# Designing an antibody Fv against YhjQ

The target is the bacterial cysteine-rich protein YhjQ: MKSMSCIEACQKCAVACQHCLYQMAGMKSSNDCPKCCIECVDLCEQCVRAMVRESRFASRICGLCADACDWCADQCGQHDHEHCQKCAAACRACAKECRQMATAA

The starting Fv, with its heavy chain (HC) and light chain (LC) each numbered sequentially: VH: QVQLVQSGAEVKKPGASVKVSCKASGYTFTSHSIHWVRQAPGQGLEWMGWIDPESGGTNYAQKVQGRVTMTADTSTSTAYMDLRSLRSDDTAVYYCARLNVVYRNAVWGQGTTVTVSS VL: DIVMTQTPLSLSVTPGQPASISCKSSQSLEEFPDIILFYWYLQKPGQPPQLLIYEVSNRASGVPDRFSGSGSGTDFTLKISRVEAEDVGIYYCMQSDDDLYTFGQGTKVEIK

Computed backbone of the complex, before any changes:
Amino acid sequence: MKSMSCIEACQKCAVACQHCLYQMAGMKSSNDCPKCCIECVDLCEQCVRAMVRESRFASRICGLCADACDWCADQCGQHDHEHCQKCAAACRACAKECRQMATAA
Amino acid sequence: QVQLVQSGAEVKKPGASVKVSCKASGYTFTSHSIHWVRQAPGQGLEWMGWIDPESGGTNYAQKVQGRVTMTADTSTSTAYMDLRSLRSDDTAVYYCARLNVVYRNAVWGQGTTVTVSS
Amino acid sequence: DIVMTQTPLSLSVTPGQPASISCKSSQSLEEFPDIILFYWYLQKPGQPPQLLIYEVSNRASGVPDRFSGSGSGTDFTLKISRVEAEDVGIYYCMQSDDDLYTFGQGTKVEIK
């Protein structure tokens, strides 16, 4: 199923963003990294639900998720901490998958 | 454009200290860690450590732990690497760098030659 | 600290022929969630290092598709499908687990 790779990417992205957010809780941030992690977790989890349900809105939700993941990859990728770098990488992979899903509909 | 400009060459005696500066421009200084990497003549790259200018937090390579201090001055956008108790095997070119390359923003300073000889 | 060991340390290649460089870490590199912070750099003569491959297998911007990376656990490989004159230099692997960075010793690649 084509959507399984997107589902997996969204799940991994949500996990990475949640971990990154928690690790940042005791740190000062000079950019939007905490905010984009919050948005990314919510949208990635919603993407998974929408794809599993074969929702008529899945394509549009994935499109929005891709935009959030691009933002998060940019913001978190600026920080050298391991949790930020892995979050940015997961967001890049998720954005790619979600964009393919959004345009295939 | 992102730039890292380092201080000039240094000649030191064993037992002395050296402090190399690295002035950053073209980006928000506190958004990226600064790494220090050295390369002895004819040798490979050796990572020394990094500093997070936002928090002042540092991680040092075990080989230089206890002899190195990395600092950052956010008012001048300048990072510093202070290496103490110099030995002849500390002779190298010292680079500051942004090694975080997720967005292809890797930038290296021009290098600072430090020569330790009696 | 994690030690990165490259083989071979020197490689002489006929132009147009493939080349392969191995890098072994002293312990398994962390995969989370499925990301490994492992990189390949090329240092051309007289230049600072330049990034070739990030996160095991992704080519950096402007890097030709003749370069490919693979690996997991302790074993990583850089392959050049057809070596060209511009590929000469010293190749380094690097890892950054636990915010501690380690380079391999380098592999010098020359053209025969």

All structures and effects below are computed predictions that no experiment has verified.

## Variant 1

HC H32Y + N100S is expected to leave affinity about unchanged. HC Tyr32 still rests against target Gln78 but lacks the histidine's hydrogen bond to its backbone. HC Ser100 trades packing on target Asp80 for a main-chain hydrogen bond, while HC Tyr103 lets go of target Asp74. Gains and losses appear to cancel, and the starting Fv remains the working design.

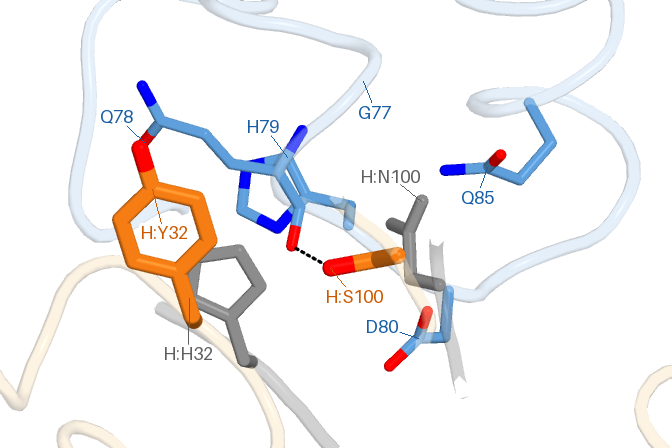
HC N100S + H32Y near target Gln78 and Asp80, with old side chains gray, new ones orange and target residues blue. Only one of the repeated predictions is pictured each time, with dashes for its possible hydrogen bonds; the text follows the consensus of the predictions, so the two can differ.

## Variant 2

HC V102E + LC D34E is predicted to weaken binding. HC Glu102 forms a salt bridge with target Arg92 but gives up the valine's contact with target Gly77. LC Glu34 keeps the salt bridge to target Lys12. The new ion pair may not repay the cost of partly burying a charge, though neither change is tested alone.

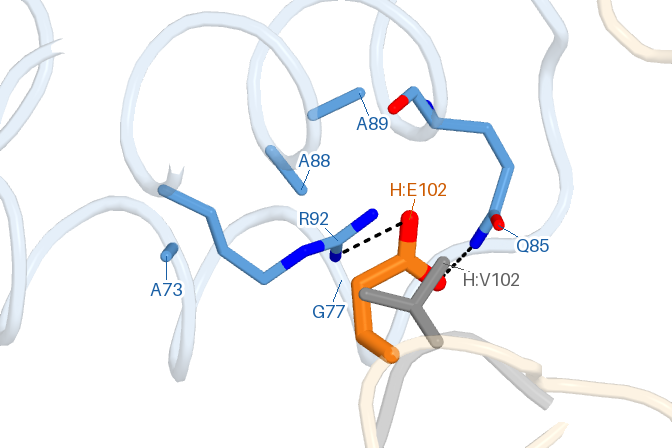
HC V102E beside target Gly77 and Arg92.

## Variant 3

HC E54N + LC E30W + LC I35L is strongly disfavored by the calculation. Beforehand, HC Glu54 hydrogen-bonds to the backbone of target Ser29 and Ser30, LC Glu30 pairs with target Lys86, and LC Ile35 lies against target Lys86 and Ala89. The variant cannot be placed reliably on the target, so blaming the removal of that salt bridge would be a guess.

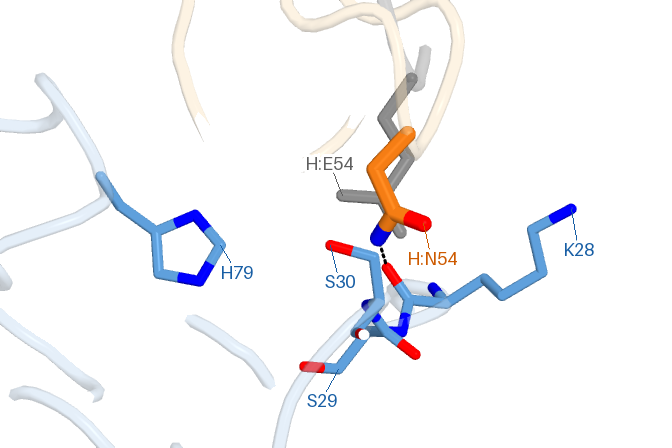
HC E54N beside target Lys28, Ser29 and Ser30.

## Variant 4

HC H32S + HC N100K + LC I35E is expected to reduce affinity sharply. The original residues contact target Gln78, Asp80 and the Lys86/Ala89 patch, respectively. No dependable bound structure emerges for their replacements. A carboxylate is plausibly a poor substitute for the nonpolar packing of LC Ile35, but the HC changes could also be responsible.

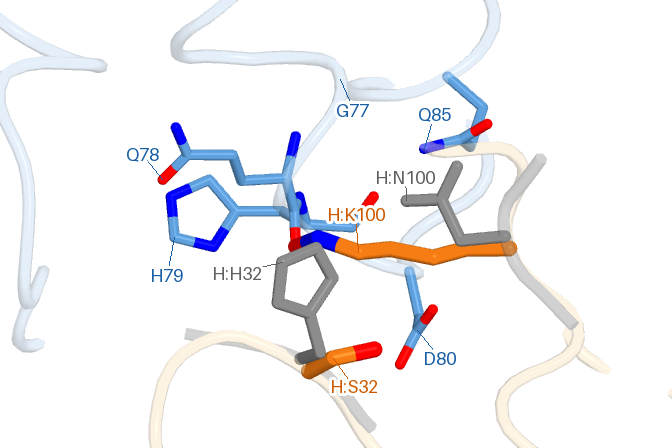
HC N100K + H32S near target Gln78 and Asp80.

## Variant 5

HC S33Y + E54N + R104Y is predicted to strengthen binding and becomes the working design. Where HC Ser33 reaches only target Asp80, the tyrosine spans target His79, Asp80 and His81 and hydrogen-bonds to the last. HC Tyr104 hydrogen-bonds to target Arg92, replacing a like-charged arginine that has no lasting contact. HC Asn54 keeps only packing on target Ser30. The tyrosines probably outweigh that loss, although their shares cannot be separated.

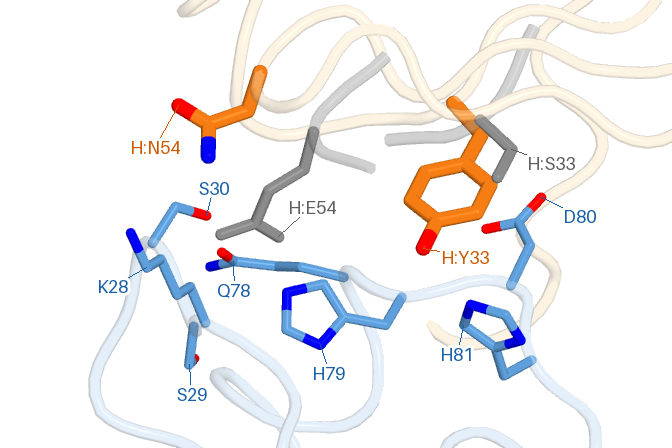
HC S33Y + E54N with target Ser30, His79, Asp80 and His81.

## Variant 6

The calculation favors HC N54G + G57E, and both changes are carried forward. HC Gly54 all but abandons the asparagine's contact with target Ser30. HC Glu57 reaches from a previously idle position to hydrogen-bond with target His81, while HC Tyr33 loses its own bond to that histidine and HC Asn100 loses one to target Gly77. A carboxylate may suit the imidazole better than a hydroxyl, and glycine may also relax the loop.

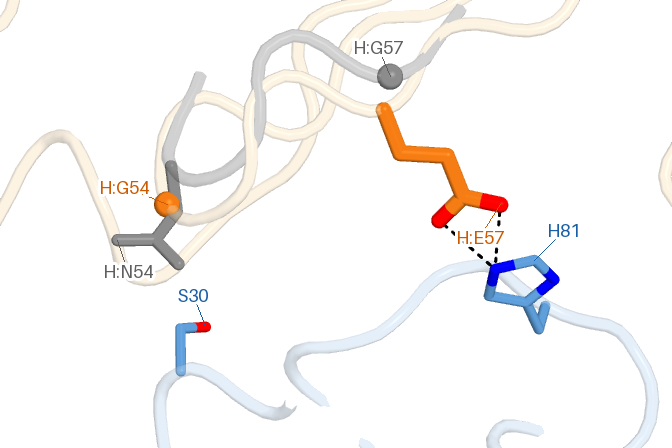
HC N54G + G57E with target Ser30 and His81.

## Variant 7

HC H32Y + N100S, repeated on the new working design, again makes little predicted difference. HC Tyr32 packs against target Gln78, which the histidine now only grazes. HC Ser100 exchanges contact with target Gln85 for a hydrogen bond to the backbone of target Gly77. The trade seems even, and the pair is not kept.

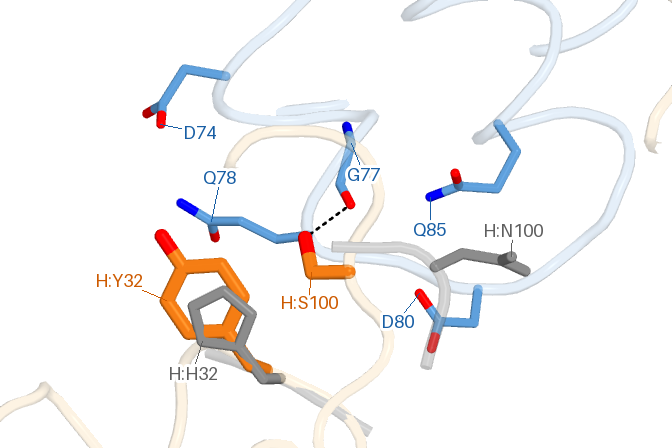
HC N100S + H32Y near target Gly77, Gln78 and Gln85.

## Variant 8

With HC S31R + HC Y33W + HC Y104T + LC F32Y, predicted binding holds level. HC Arg31 reaches target Ser30, HC Trp33 covers target Asp80 and His81, and LC Tyr32 preserves the phenylalanine's packing on target Val15, His19 and Lys86. HC position 104 has no stable contact here with either residue. HC His35, Trp50 and Glu57 lose contacts with target Asp80 or His81, perhaps offsetting new backbone hydrogen bonds.

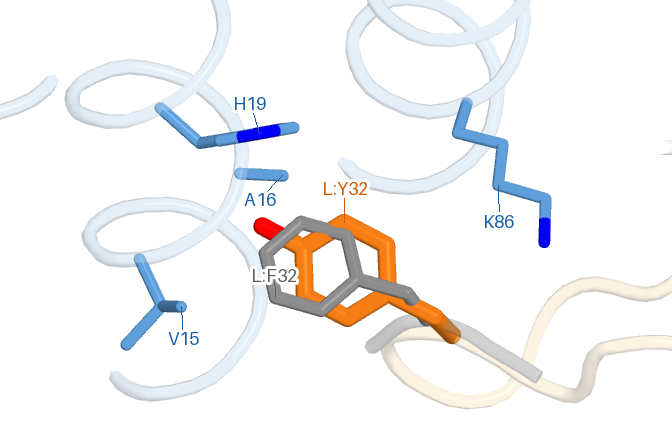
LC F32Y against target Val15, His19 and Lys86.

## Variant 9

HC Y104G + LC E31D + LC Y101R is neither favored nor disfavored by the calculation. HC Tyr104 has no firm contact to lose, LC Asp31 stays at the fringe of target Lys86, and LC Arg101 reproduces the tyrosine's hydrogen bond to the backbone of target Asp80. Each position keeps its role, which fits the outcome.

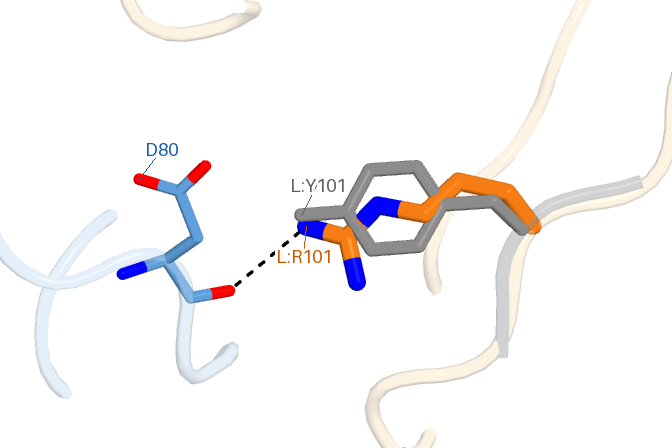
LC Y101R beside target Asp80.

## Variant 10

HC D52E + LC P33K + LC D99N is predicted to weaken binding greatly. LC Lys33 loses the proline's fit against target Lys12 and Ala16, possibly repelled by that lysine. LC Asn99 keeps a hydrogen bond to the backbone of target Glu82 but no longer engages target His81. LC Glu30 and Asp98 also lose main-chain hydrogen bonds. A new bond from HC Glu52 to target Ser30 and a salt bridge from LC Asp97 to target Lys86 evidently do not compensate.

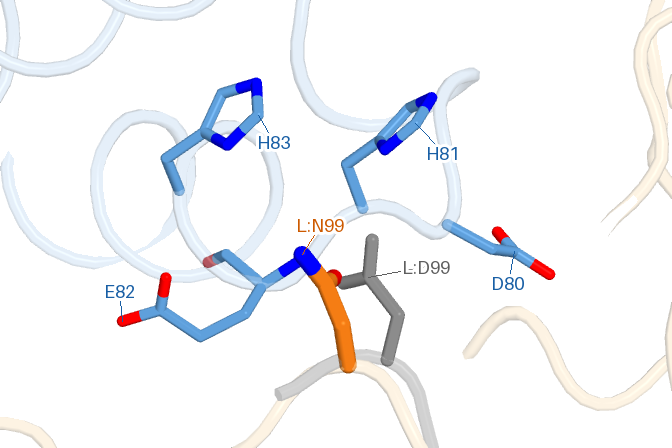
LC D99N with target His81 and Glu82.

## Variant 11

HC N100S + Y104G is expected to have little effect on affinity. HC Ser100 again swaps target Gln85 for the backbone of target Gly77, and removing the ring at HC position 104 costs no persistent contact. The working design is still variant 6.

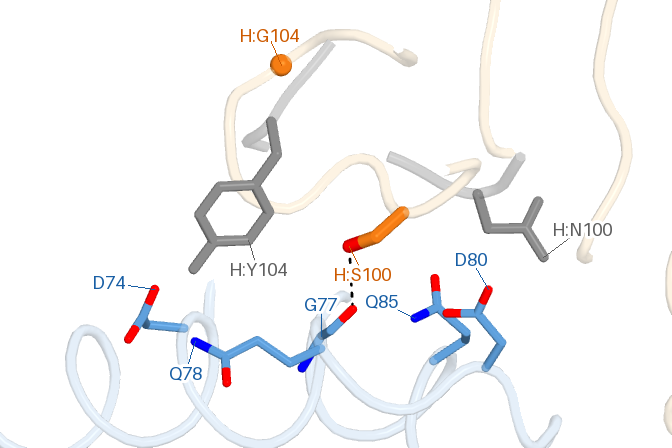
HC N100S + Y104G with target Gly77 and Gln85.

## Variant 12

The calculation heavily disfavors HC S31Y + HC Y33N + HC Y103Q + LC I35N. HC Tyr31 gains packing on target Ser30, Asn31 and Gln78, but the other positions all lose some: HC Asn33 with target His79 and His81, HC Gln103 with target Arg92, and LC Asn35 with target Lys86. Polar amides probably cannot supply the surface that the rings and isoleucine provide.

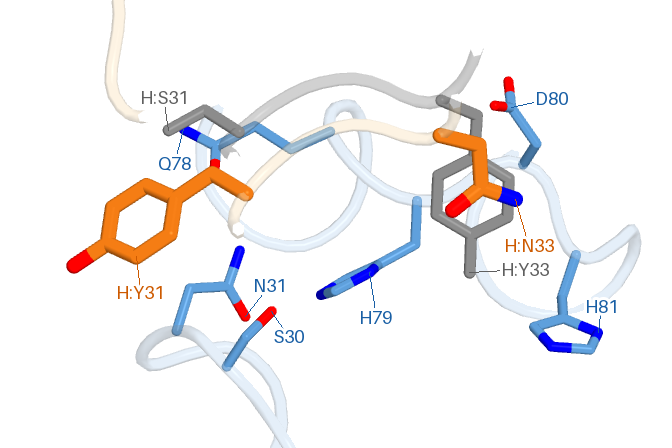
HC Y33N + S31Y near target Ser30, Gln78, His79 and Asp80.

## Variant 13

HC S31H + LC D97N leaves predicted binding essentially as it is. HC His31 makes fuller contact with target Gln78 than the serine does, and LC Asn97 packs against target Glu82 without the aspartate's like charge. Both look helpful, so the contacts do not explain the lack of gain.

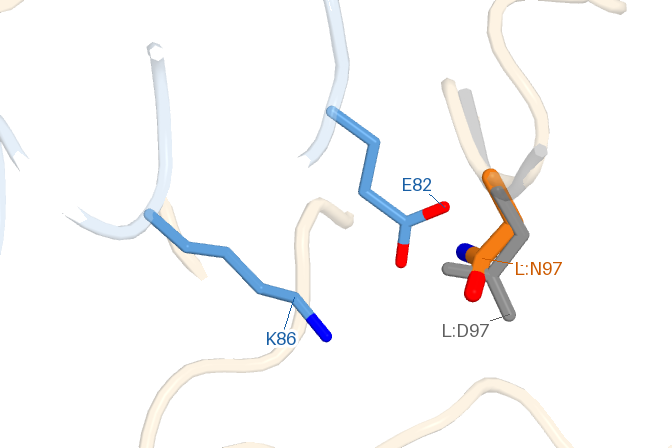
LC D97N near target Glu82 and Lys86.

## Variant 14

HC H32Y + D52K + S55D + N100S is expected to enhance affinity and becomes the working design. HC Lys52 hydrogen-bonds to target Ser30, which the aspartate scarcely reaches, while HC Asp55 remains peripheral. HC Tyr32 and Ser100 behave as in variant 7. HC Trp50, Glu57 and Tyr104 gain packing on target Asp80, His81 and Arg92, respectively, although HC Tyr33 slips off target His81 and LC Tyr101 loses its bond to target Asp80. Since HC H32Y + N100S is neutral alone, the gain presumably needs HC D52K, S55D or both.

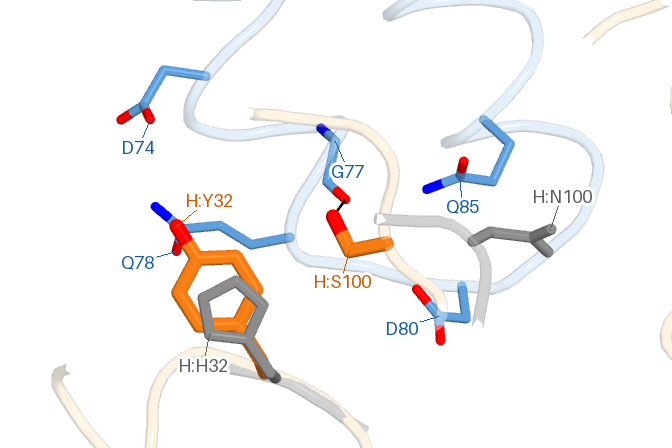
HC N100S + H32Y with target Gly77, Gln78 and Asp80.

## Variant 15

HC S100Q + LC F32H is predicted to weaken binding severely. HC Gln100 loses the serine's hydrogen bond to target Gly77, and HC Tyr104 leaves target Arg92. LC His32 only brushes target Val15 and Lys86, whereas phenylalanine packs on both and on target His19. Given that tyrosine is tolerated in variant 8, this patch seems to need a larger, more hydrophobic ring than imidazole, though the HC change may share the blame.

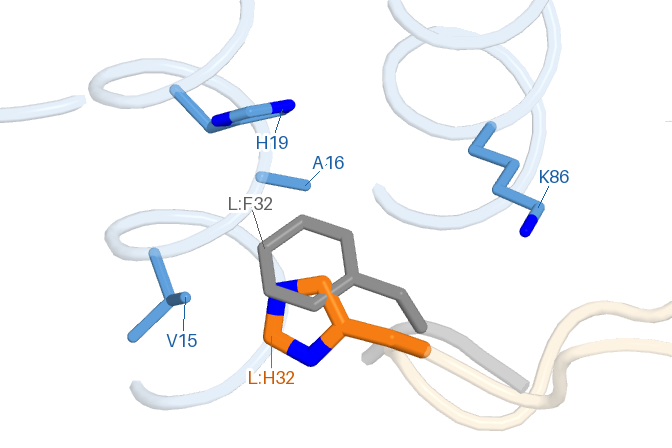
LC F32H beside target Val15, His19 and Lys86.

## Variant 16

HC K52D + HC Y104G + LC E31D + LC D98L is expected to reduce affinity by a wide margin. HC Asp52 loses the hydrogen bond to target Ser30, and HC Gly104 the packing on target Arg92. LC Asp31 stays marginal, while LC Leu98 keeps its main-chain bond to target Glu82 and removes a like charge. HC Y104G is harmless in variants 9 and 11 but may matter now that the ring is engaged. No single cause is isolated.

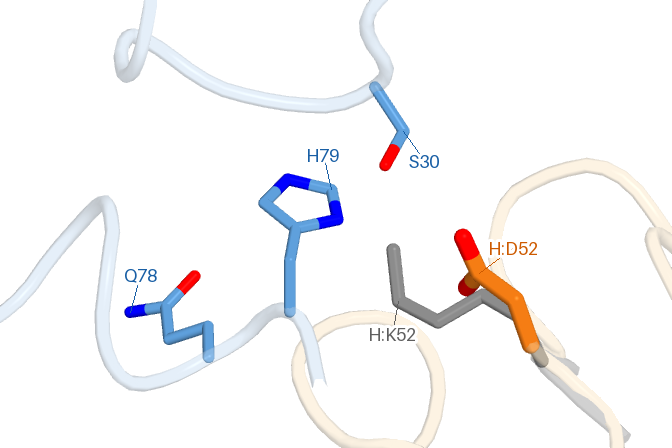
HC K52D near target Ser30 and His79.

## The resulting design

Variant 14 is the best design overall and is predicted to bind far more strongly than the starting Fv, with a confidently modelled interface. It carries HC H32Y + S33Y + D52K + E54G + S55D + G57E + N100S + R104Y and an unchanged LC.

Its sequence: VH: QVQLVQSGAEVKKPGASVKVSCKASGYTFTSYYIHWVRQAPGQGLEWMGWIKPGDGETNYAQKVQGRVTMTADTSTSTAYMDLRSLRSDDTAVYYCARLSVVYYNAVWGQGTTVTVSS VL: DIVMTQTPLSLSVTPGQPASISCKSSQSLEEFPDIILFYWYLQKPGQPPQLLIYEVSNRASGVPDRFSGSGSGTDFTLKISRVEAEDVGIYYCMQSDDDLYTFGQGTKVEIK

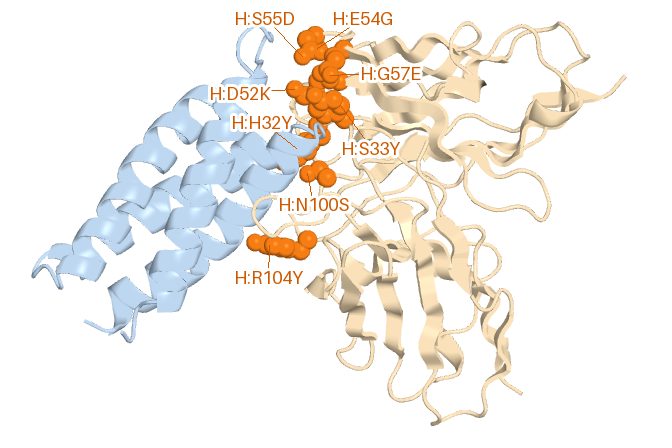
The whole final complex, with the target pale blue, the binder pale orange and side chains that differ from the start as orange spheres.

## What YhjQ wants from a binder

The predictions favor surrounding target Gly77 to His81 with rings and well-placed polar groups. Aromatic residues at HC positions 32, 33 and 50 supply packing, while HC His35, Glu57 and Ser100 hydrogen-bond to target Asp80, His81 and Gly77. On either side, HC Lys52 reaches target Ser30, and HC Tyr104 and LC Glu55 engage target Arg92. The gains all come from grouped changes, so the support is for combinations.

Along the target's helices, the calculation favors keeping the LC's nonpolar contacts: Phe or Tyr at 32, Pro33, Ile35 and Leu37. It also favors retaining acids at LC position 34, facing target Lys12, and LC position 99, facing target His81.

The main thing to avoid is putting polar or charged side chains in place of packing residues at HC positions 33 and 102 or LC positions 32, 33 and 35, since every variant that does so is disfavored. An added salt bridge, or one less acid near target Glu82, does not guarantee stronger predicted binding.